Client: The target is a DUF6984 domain-containing protein from Gammaproteobacteria: MHLLFILEFKHMKDLRSPSQTENAILNILASHEFPGNIEIKNQLNNCKVRTIDKDGSIEIKINADKKRANVKERIPVEAKLETDTYPIYFLLHVIDGYAVELEVYKADSSGYDHINKIENLSKLHVFA

The starting nanobody, numbered sequentially along its chain, is: EVQLVESGGGLVQAGGSLRLSCVASGITIKNHRNAWYRQPPGNERDWVATIYRSRKDYADSVKGRFTVSRDNAKNTLYLQMNSLEPEDTATYYCWDYRNKIWGQGTLVTVSS

Folding the sequences together gives this model.
Amino acid sequence: MHLLFILEFKHMKDLRSPSQTENAILNILASHEFPGNIEIKNQLNNCKVRTIDKDGSIEIKINADKKRANVKERIPVEAKLETDTYPIYFLLHVIDGYAVELEVYKADSSGYDHINKIENLSKLHVFA
Amino acid sequence: EVQLVESGGGLVQAGGSLRLSCVASGITIKNHRNAWYRQPPGNERDWVATIYRSRKDYADSVKGRFTVSRDNAKNTLYLQMNSLEPEDTATYYCWDYRNKIWGQGTLVTVSS
């Protein structure tokens, strides 16, 4: 069995569809205006994800039939959620024109699983 | 070998200033999320400041007095501490979130 095929098979078994909240955050980010955002938004339709850390950051796998976006910046868009202590940040990573990760962290590194604890998505402040 | 090494600690009078350095080796920290923490004598380690790309965040207790920065050419993280208070007395550590490594710490003592 070819090594590349084995790695792809293992990767597919660990992937899942994004949660409702994860999809909402990704759509909010990709709907913000930045060069290449339309292609990124299309990529994120029916993508697969995997949680990669305690904060709820996710790796993103884009379907092979999706077009490369003309995005020059690694992090073309991000969001900030104010809390009663320190803010939580959401960063969309794009490499070689494909969305690859939604990074999530709280400024002081406290807490965990921040995506599932969001009470009101309208409080996200999006900027590019 | 991957290391973070802090320096620049020492004894300073209240109201004074110090600049701490954290030199990284074995990794390039340019695009990393890095932080300063401090541990006052007999207490738990507390977050001080975080830098990620151009974004900087500060604990309320140090905001306006401390500045975190990074020199990518020197692979070095800095903490400029102004208007120091006795409550700032602690061992200061740098932290790299990607590699999950701490430095050894540098002691800052602020006398009244």

Consultant: All the structures and binding effects we discuss are computed, and none is measured.

Client: The first step changes the binder's CDR2: Tyr52 to His and Asp57 to Leu. Tyr52 lies against target Leu91 and Tyr105 and hydrogen-bonds to Glu103, while Asp57 touches target Ala107 and hydrogen-bonds to Tyr89. Does predicted affinity go up or down?

Consultant: Far down. No reliable binding arrangement emerges, and we cannot tell which change is responsible.

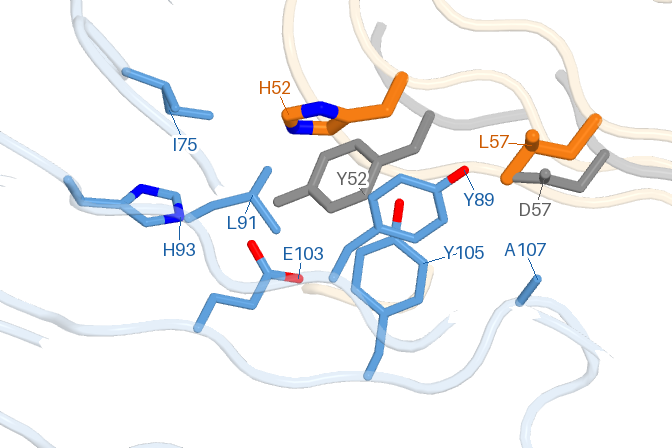
Tyr52 to His and Asp57 to Leu near target Tyr89, Leu91 and Glu103, with old side chains gray, new ones orange and target residues blue. Each close-up shows one of several predicted models, with close polar atoms joined by dashes; the text follows the consensus of the predictions, so the two can differ.

Client: Take Asp57 to Leu with Arg55 to Trp. Arg55, also in CDR2, forms a salt bridge with target Glu78 and rests on Tyr89 and Phe127. How does this stack up against the starting design?

Consultant: Far behind in predicted binding, again without a dependable pose. Both changes replace charged groups with hydrophobic ones, which may sacrifice useful polar bonds.

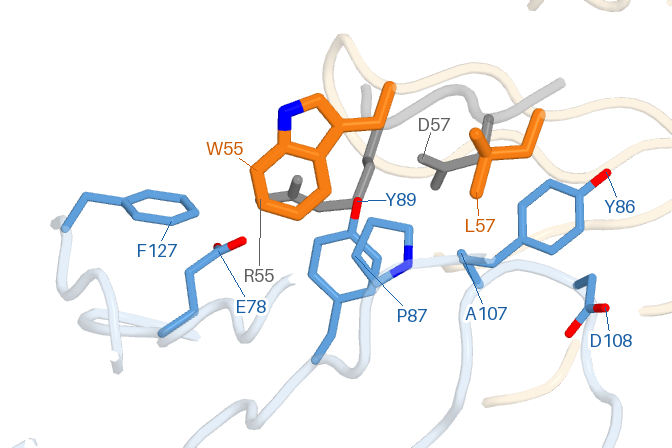
Arg55 to Trp and Asp57 to Leu beside target Glu78, Tyr89 and Phe127.

Client: In CDR3, Tyr97 touches and hydrogen-bonds to target Ser109. True or false: Tyr97 to Arg would favor binding.

Consultant: True, as predicted, so it becomes the current lead. Arg97 forms salt bridges with target Asp53, Glu101 and Glu103 and a hydrogen bond to target Ser57. A long, positive side chain probably suits this acidic cluster. Binder Arg53 also gains a salt bridge to target Glu78, though binder Asp57 loses hold of target Tyr89.

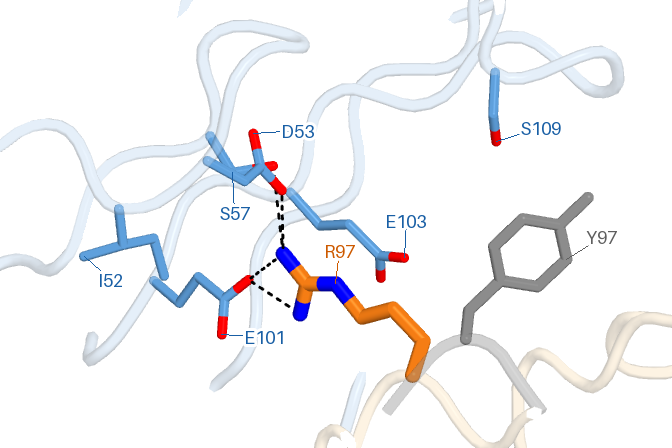
Tyr97 to Arg among target Asp53, Glu101, Glu103 and Ser109.

Client: Asn31 in CDR1 has no stable contact with the target. Does Asn31 to Tyr compromise binding relative to the current lead?

Consultant: Yes, severely, in the prediction. Tyr31 finds no lasting partner either. Binder Arg98 trades target Arg74 for Glu101, but the contacts don't explain so large a drop.

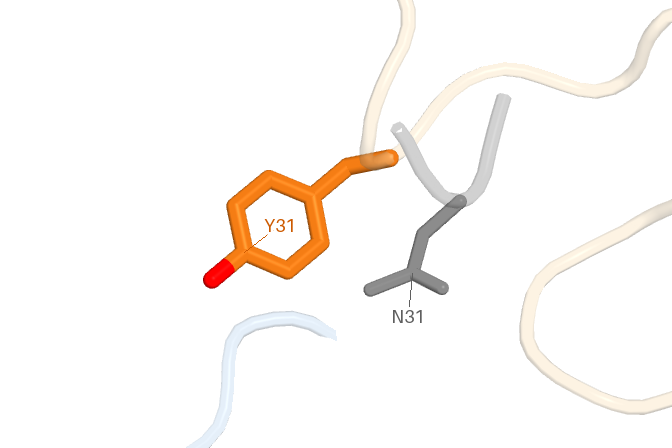
Asn31 to Tyr, with no target residue near enough to draw.

Client: Binder Tyr52 still contacts target Leu91, Glu103 and Tyr105. Is Tyr52 to Phe a gain or a loss, in your view?

Consultant: Seemingly a large loss in modelled binding. Phe52 keeps only Leu91. In this setting, the hydroxyl's bond to Glu103 may be what holds the ring in place.

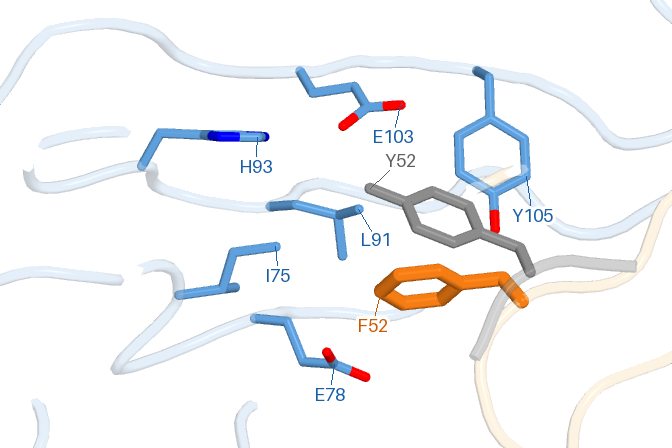
Tyr52 to Phe near target Leu91, Glu103 and Tyr105.

Client: Now pair Tyr52 to Leu with Arg53 to Phe. Besides Tyr52's contacts, this involves CDR2 Arg53's packing on target Ile75 and its bridge to Glu78. Does the variant outperform the current lead?

Consultant: No, it is predicted to underperform. Leu52 touches target Leu91 and Tyr105, and Phe53 touches Arg74 and Ile75. The packing probably fails to repay the bonds lost to both glutamates.

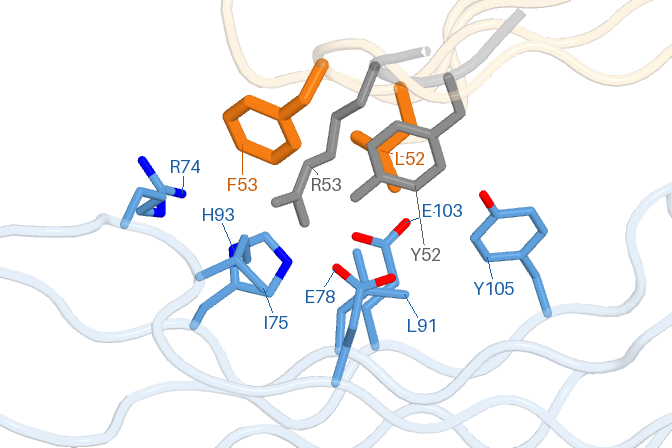
Tyr52 to Leu and Arg53 to Phe near target Ile75, Glu78, Leu91 and Glu103.

Client: What about Tyr52 to Lys, at the position facing target Glu103, plus Lys100 to Arg? Lys100 in CDR3 only grazes target Ile52. Is affinity pushed up or down?

Consultant: Sharply down, by the prediction. Lys52 forms a salt bridge with target Glu103 but loses the ring's packing, and Arg100 has no steady partner. Either change could contribute.

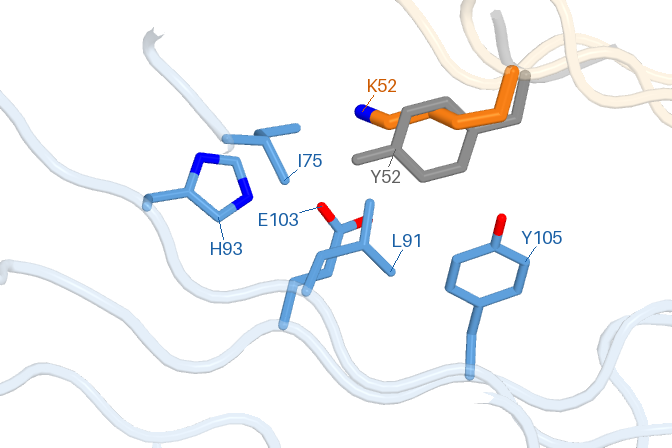
Tyr52 to Lys beside target Leu91, Glu103 and Tyr105.

Client: How does Tyr52 to Lys alone, replacing that same ring, stack up against the current lead?

Consultant: Behind it in computed binding, though by less, suggesting Arg100 adds harm in the pair. Lys52 bridges to target Glu103 and touches Leu91, but misses Tyr105. Charge apparently cannot substitute for the ring's fit.

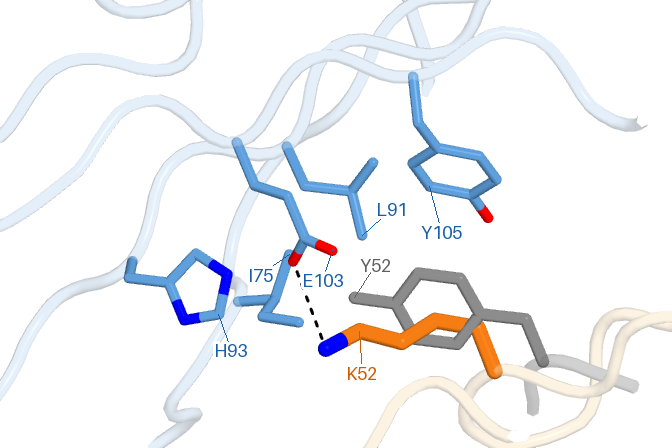
Tyr52 to Lys alone, near target Ile75, Leu91 and Glu103.

Client: Binder Arg53 contacts target Ile75 and Glu78. True or false: Arg53 to Glu would favor binding.

Consultant: False; it is expected to disfavor binding. Glu53 just brushes Ile75, and the salt bridge disappears. A negative side chain is probably a poor neighbor for Glu78.

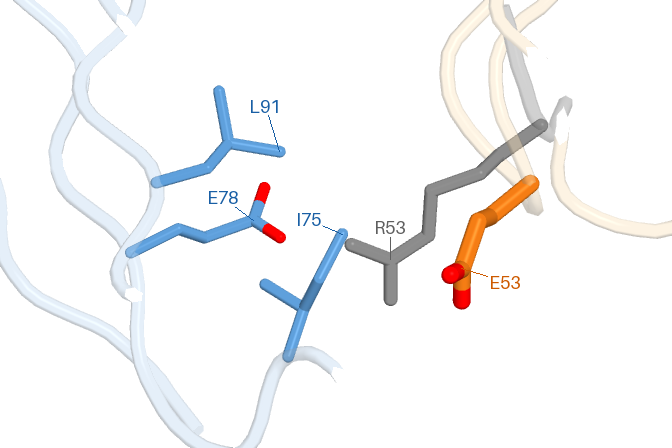
Arg53 to Glu near target Ile75 and Glu78.

Client: Consider Tyr52 to Ser with Lys100 to Tyr. The old residues give us the ring on target Leu91, Glu103 and Tyr105, and a faint touch on target Ile52. Does this compromise binding?

Consultant: Yes, the prediction is weaker. Ser52 hardly reaches Leu91 or Tyr105, and Tyr100 only skims target Asp53. Serine is probably too small, although this pair doesn't isolate it.

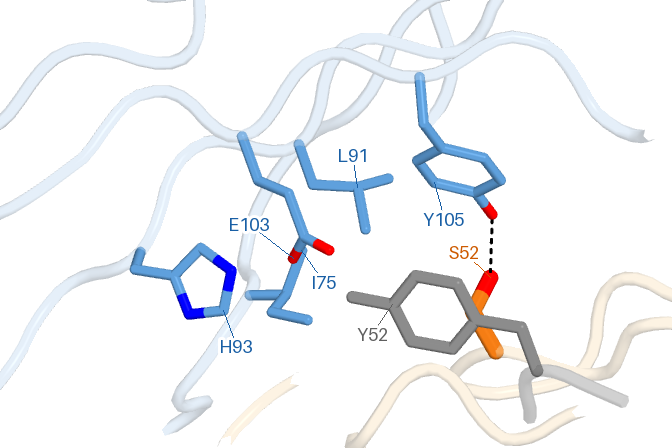
Tyr52 to Ser near target Leu91, Glu103 and Tyr105.

Client: Arg33 in CDR1 bridges to target Glu103 and leans on Tyr105, while binder Lys100 still grazes target Ile52. Is Arg33 to Tyr with Lys100 to Asn a gain or a loss?

Consultant: A heavy predicted loss, with no trustworthy pose. Tyrosine might fit poorly at position 33, but without contacts or separate changes, that is a guess.

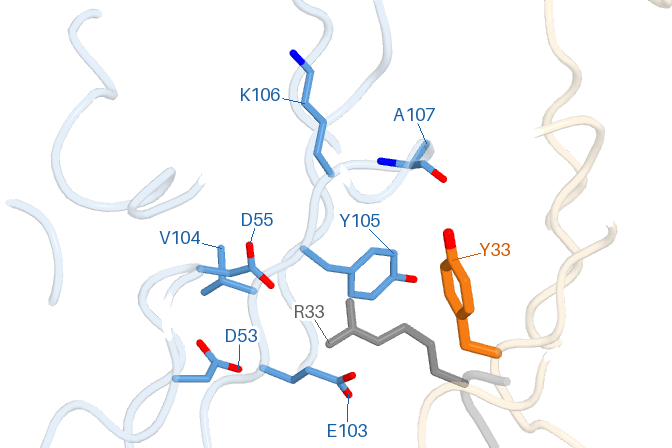
Arg33 to Tyr near target Glu103 and Tyr105.

Client: In the current lead, binder Asp57 simply rests on target Ala107. Does Asp57 to His outperform it?

Consultant: Yes, in predicted binding, and it joins Arg97 in the current lead. His57 also rests on Ala107, while binder Tyr52 gains a hydrogen bond to target Glu78. Shedding a negative charge near an acidic surface may help, as may a ring that can both pack and hydrogen-bond.

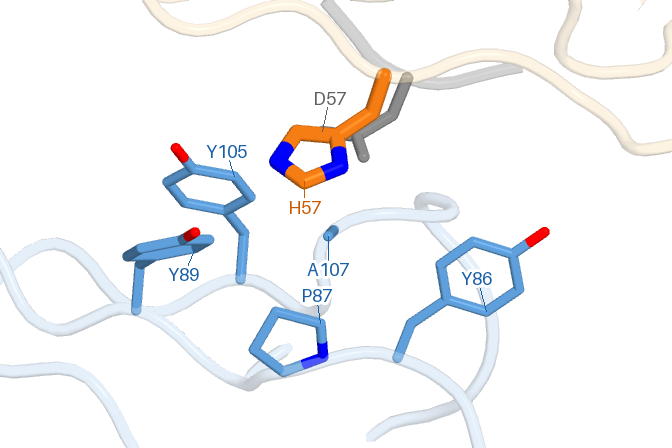
Asp57 to His near target Pro87, Tyr89 and Ala107.

Client: Binder Arg55 now bridges to target Glu78, lies on Tyr89 and hydrogen-bonds to Tyr105. Does Arg55 to Trp by itself move affinity up or down?

Consultant: Steeply down, as modelled. Trp55 packs against target Tyr89 and Phe127 but loses both polar bonds. Aromatic contact seems a poor exchange for them.

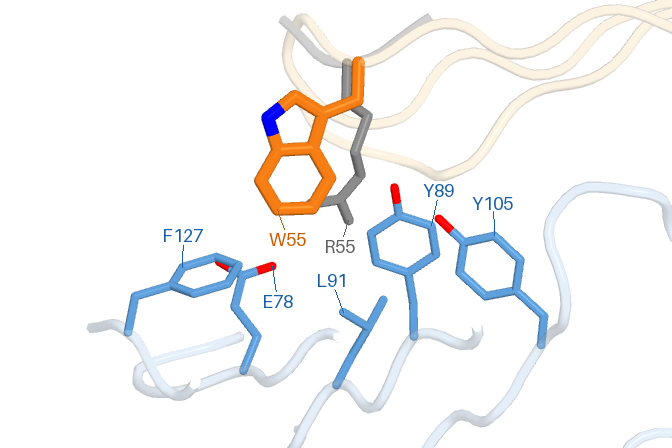
Arg55 to Trp among target Glu78, Tyr89, Tyr105 and Phe127.

Client: How does Arg55 to Pro, replacing the same partner of target Glu78, Tyr89 and Tyr105, compare with the current lead?

Consultant: It is predicted to fall far behind, with no convincing pose. Proline lacks arginine's charge and reach, and may also distort the loop.

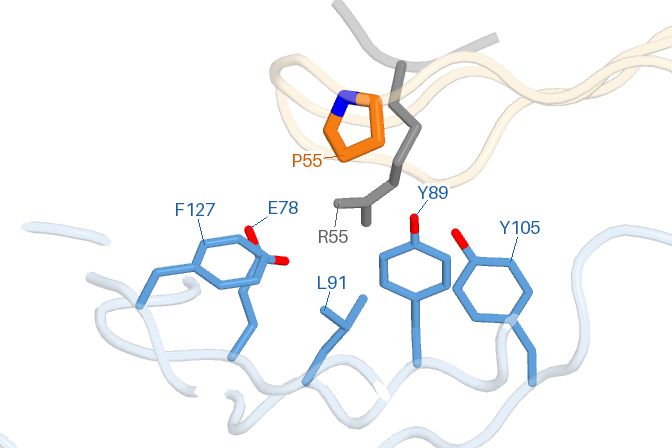
Arg55 to Pro near target Glu78, Tyr89 and Tyr105.

Client: Take Arg33 to Val with Tyr52 to Phe. Arg33 contacts target Glu103 and Tyr105; Tyr52 now packs against target Ile75 and Leu91 and hydrogen-bonds to Glu78. True or false: the pair would favor binding.

Consultant: True, in the prediction, and both enter the current lead. Val33 retains Tyr105, Phe52 retains Ile75 and Leu91, and binder Thr50 gains a hydrogen bond to the backbone of target Ala107.

Phe52 alone fares badly in the earlier setting, so context seems to matter. Here the ring already sits on hydrophobic partners, and binder arginines can still serve both glutamates, perhaps making the lost bonds dispensable. Neither change can be credited separately.

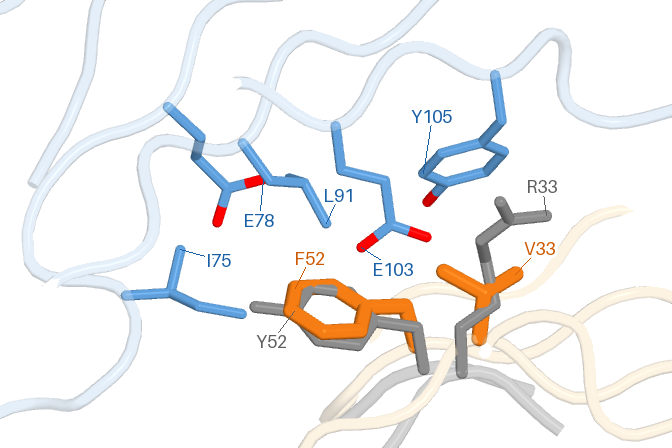
Arg33 to Val and Tyr52 to Phe near target Ile75, Leu91, Glu103 and Tyr105.

Client: Binder His57 now lies against target Pro87 and Ala107 and hydrogen-bonds to Tyr89. Does His57 to Asp compromise binding?

Consultant: Yes, the predicted loss is large. The binder shifts, and Asp57 keeps the Tyr89 bond and bridges to target Lys80, but sits near the like-charged Glu82. Binder Val33 also loses target Tyr105. Histidine's ring probably helps seat the interface in a way the new salt bridge cannot.

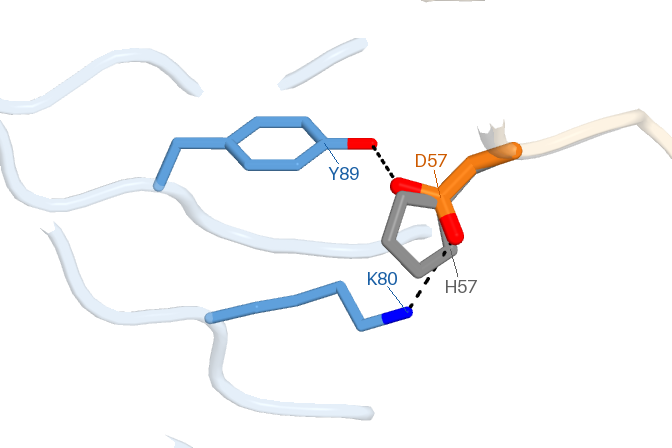
His57 to Asp near target Lys80 and Tyr89, with the previous binder overlaid on the variant's pose.

Client: Which design is best overall?

Consultant: The one carrying Arg33 to Val, Tyr52 to Phe, Asp57 to His and Tyr97 to Arg. It has a confidently modelled interface and is predicted to bind far better than the start: EVQLVESGGGLVQAGGSLRLSCVASGITIKNHVNAWYRQPPGNERDWVATIFRSRKHYADSVKGRFTVSRDNAKNTLYLQMNSLEPEDTATYYCWDRRNKIWGQGTLVTVSS

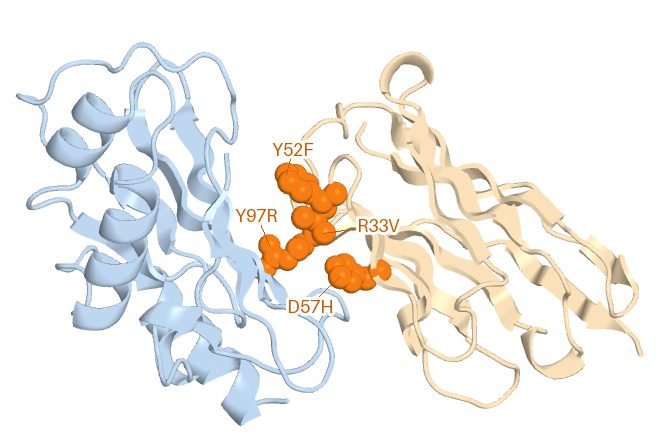
The whole final complex, target pale blue and binder pale orange, with side chains that differ from the start as orange spheres.

Client: What does this target want from a binder?

Consultant: The predictions favor positive side chains around a hydrophobic center. In CDR3, Arg97 engages target Asp53, Asp55 and Glu103, supported by Arg98 at target Glu101 and Glu103 and Lys100 at target Asp53. In CDR2, Arg53 and Arg55 both pair with target Glu78.

Between them, the predictions favor an aromatic ring at binder position 52 against target Ile75 and Leu91, with Phe succeeding only alongside Val33 and His57. Val33 covers target Tyr105, and His57 offers packing and a hydrogen bond around target Tyr89. Framework Trp47 rests on target Tyr86, Ala107 and Asp108, though no step tests it.

They disfavor acidic residues at binder positions 53 and 57, Trp or Pro at 55, nonaromatic replacements at 52 and Tyr at 31. A new salt bridge or extra packing is not enough if it costs a better-fitting contact.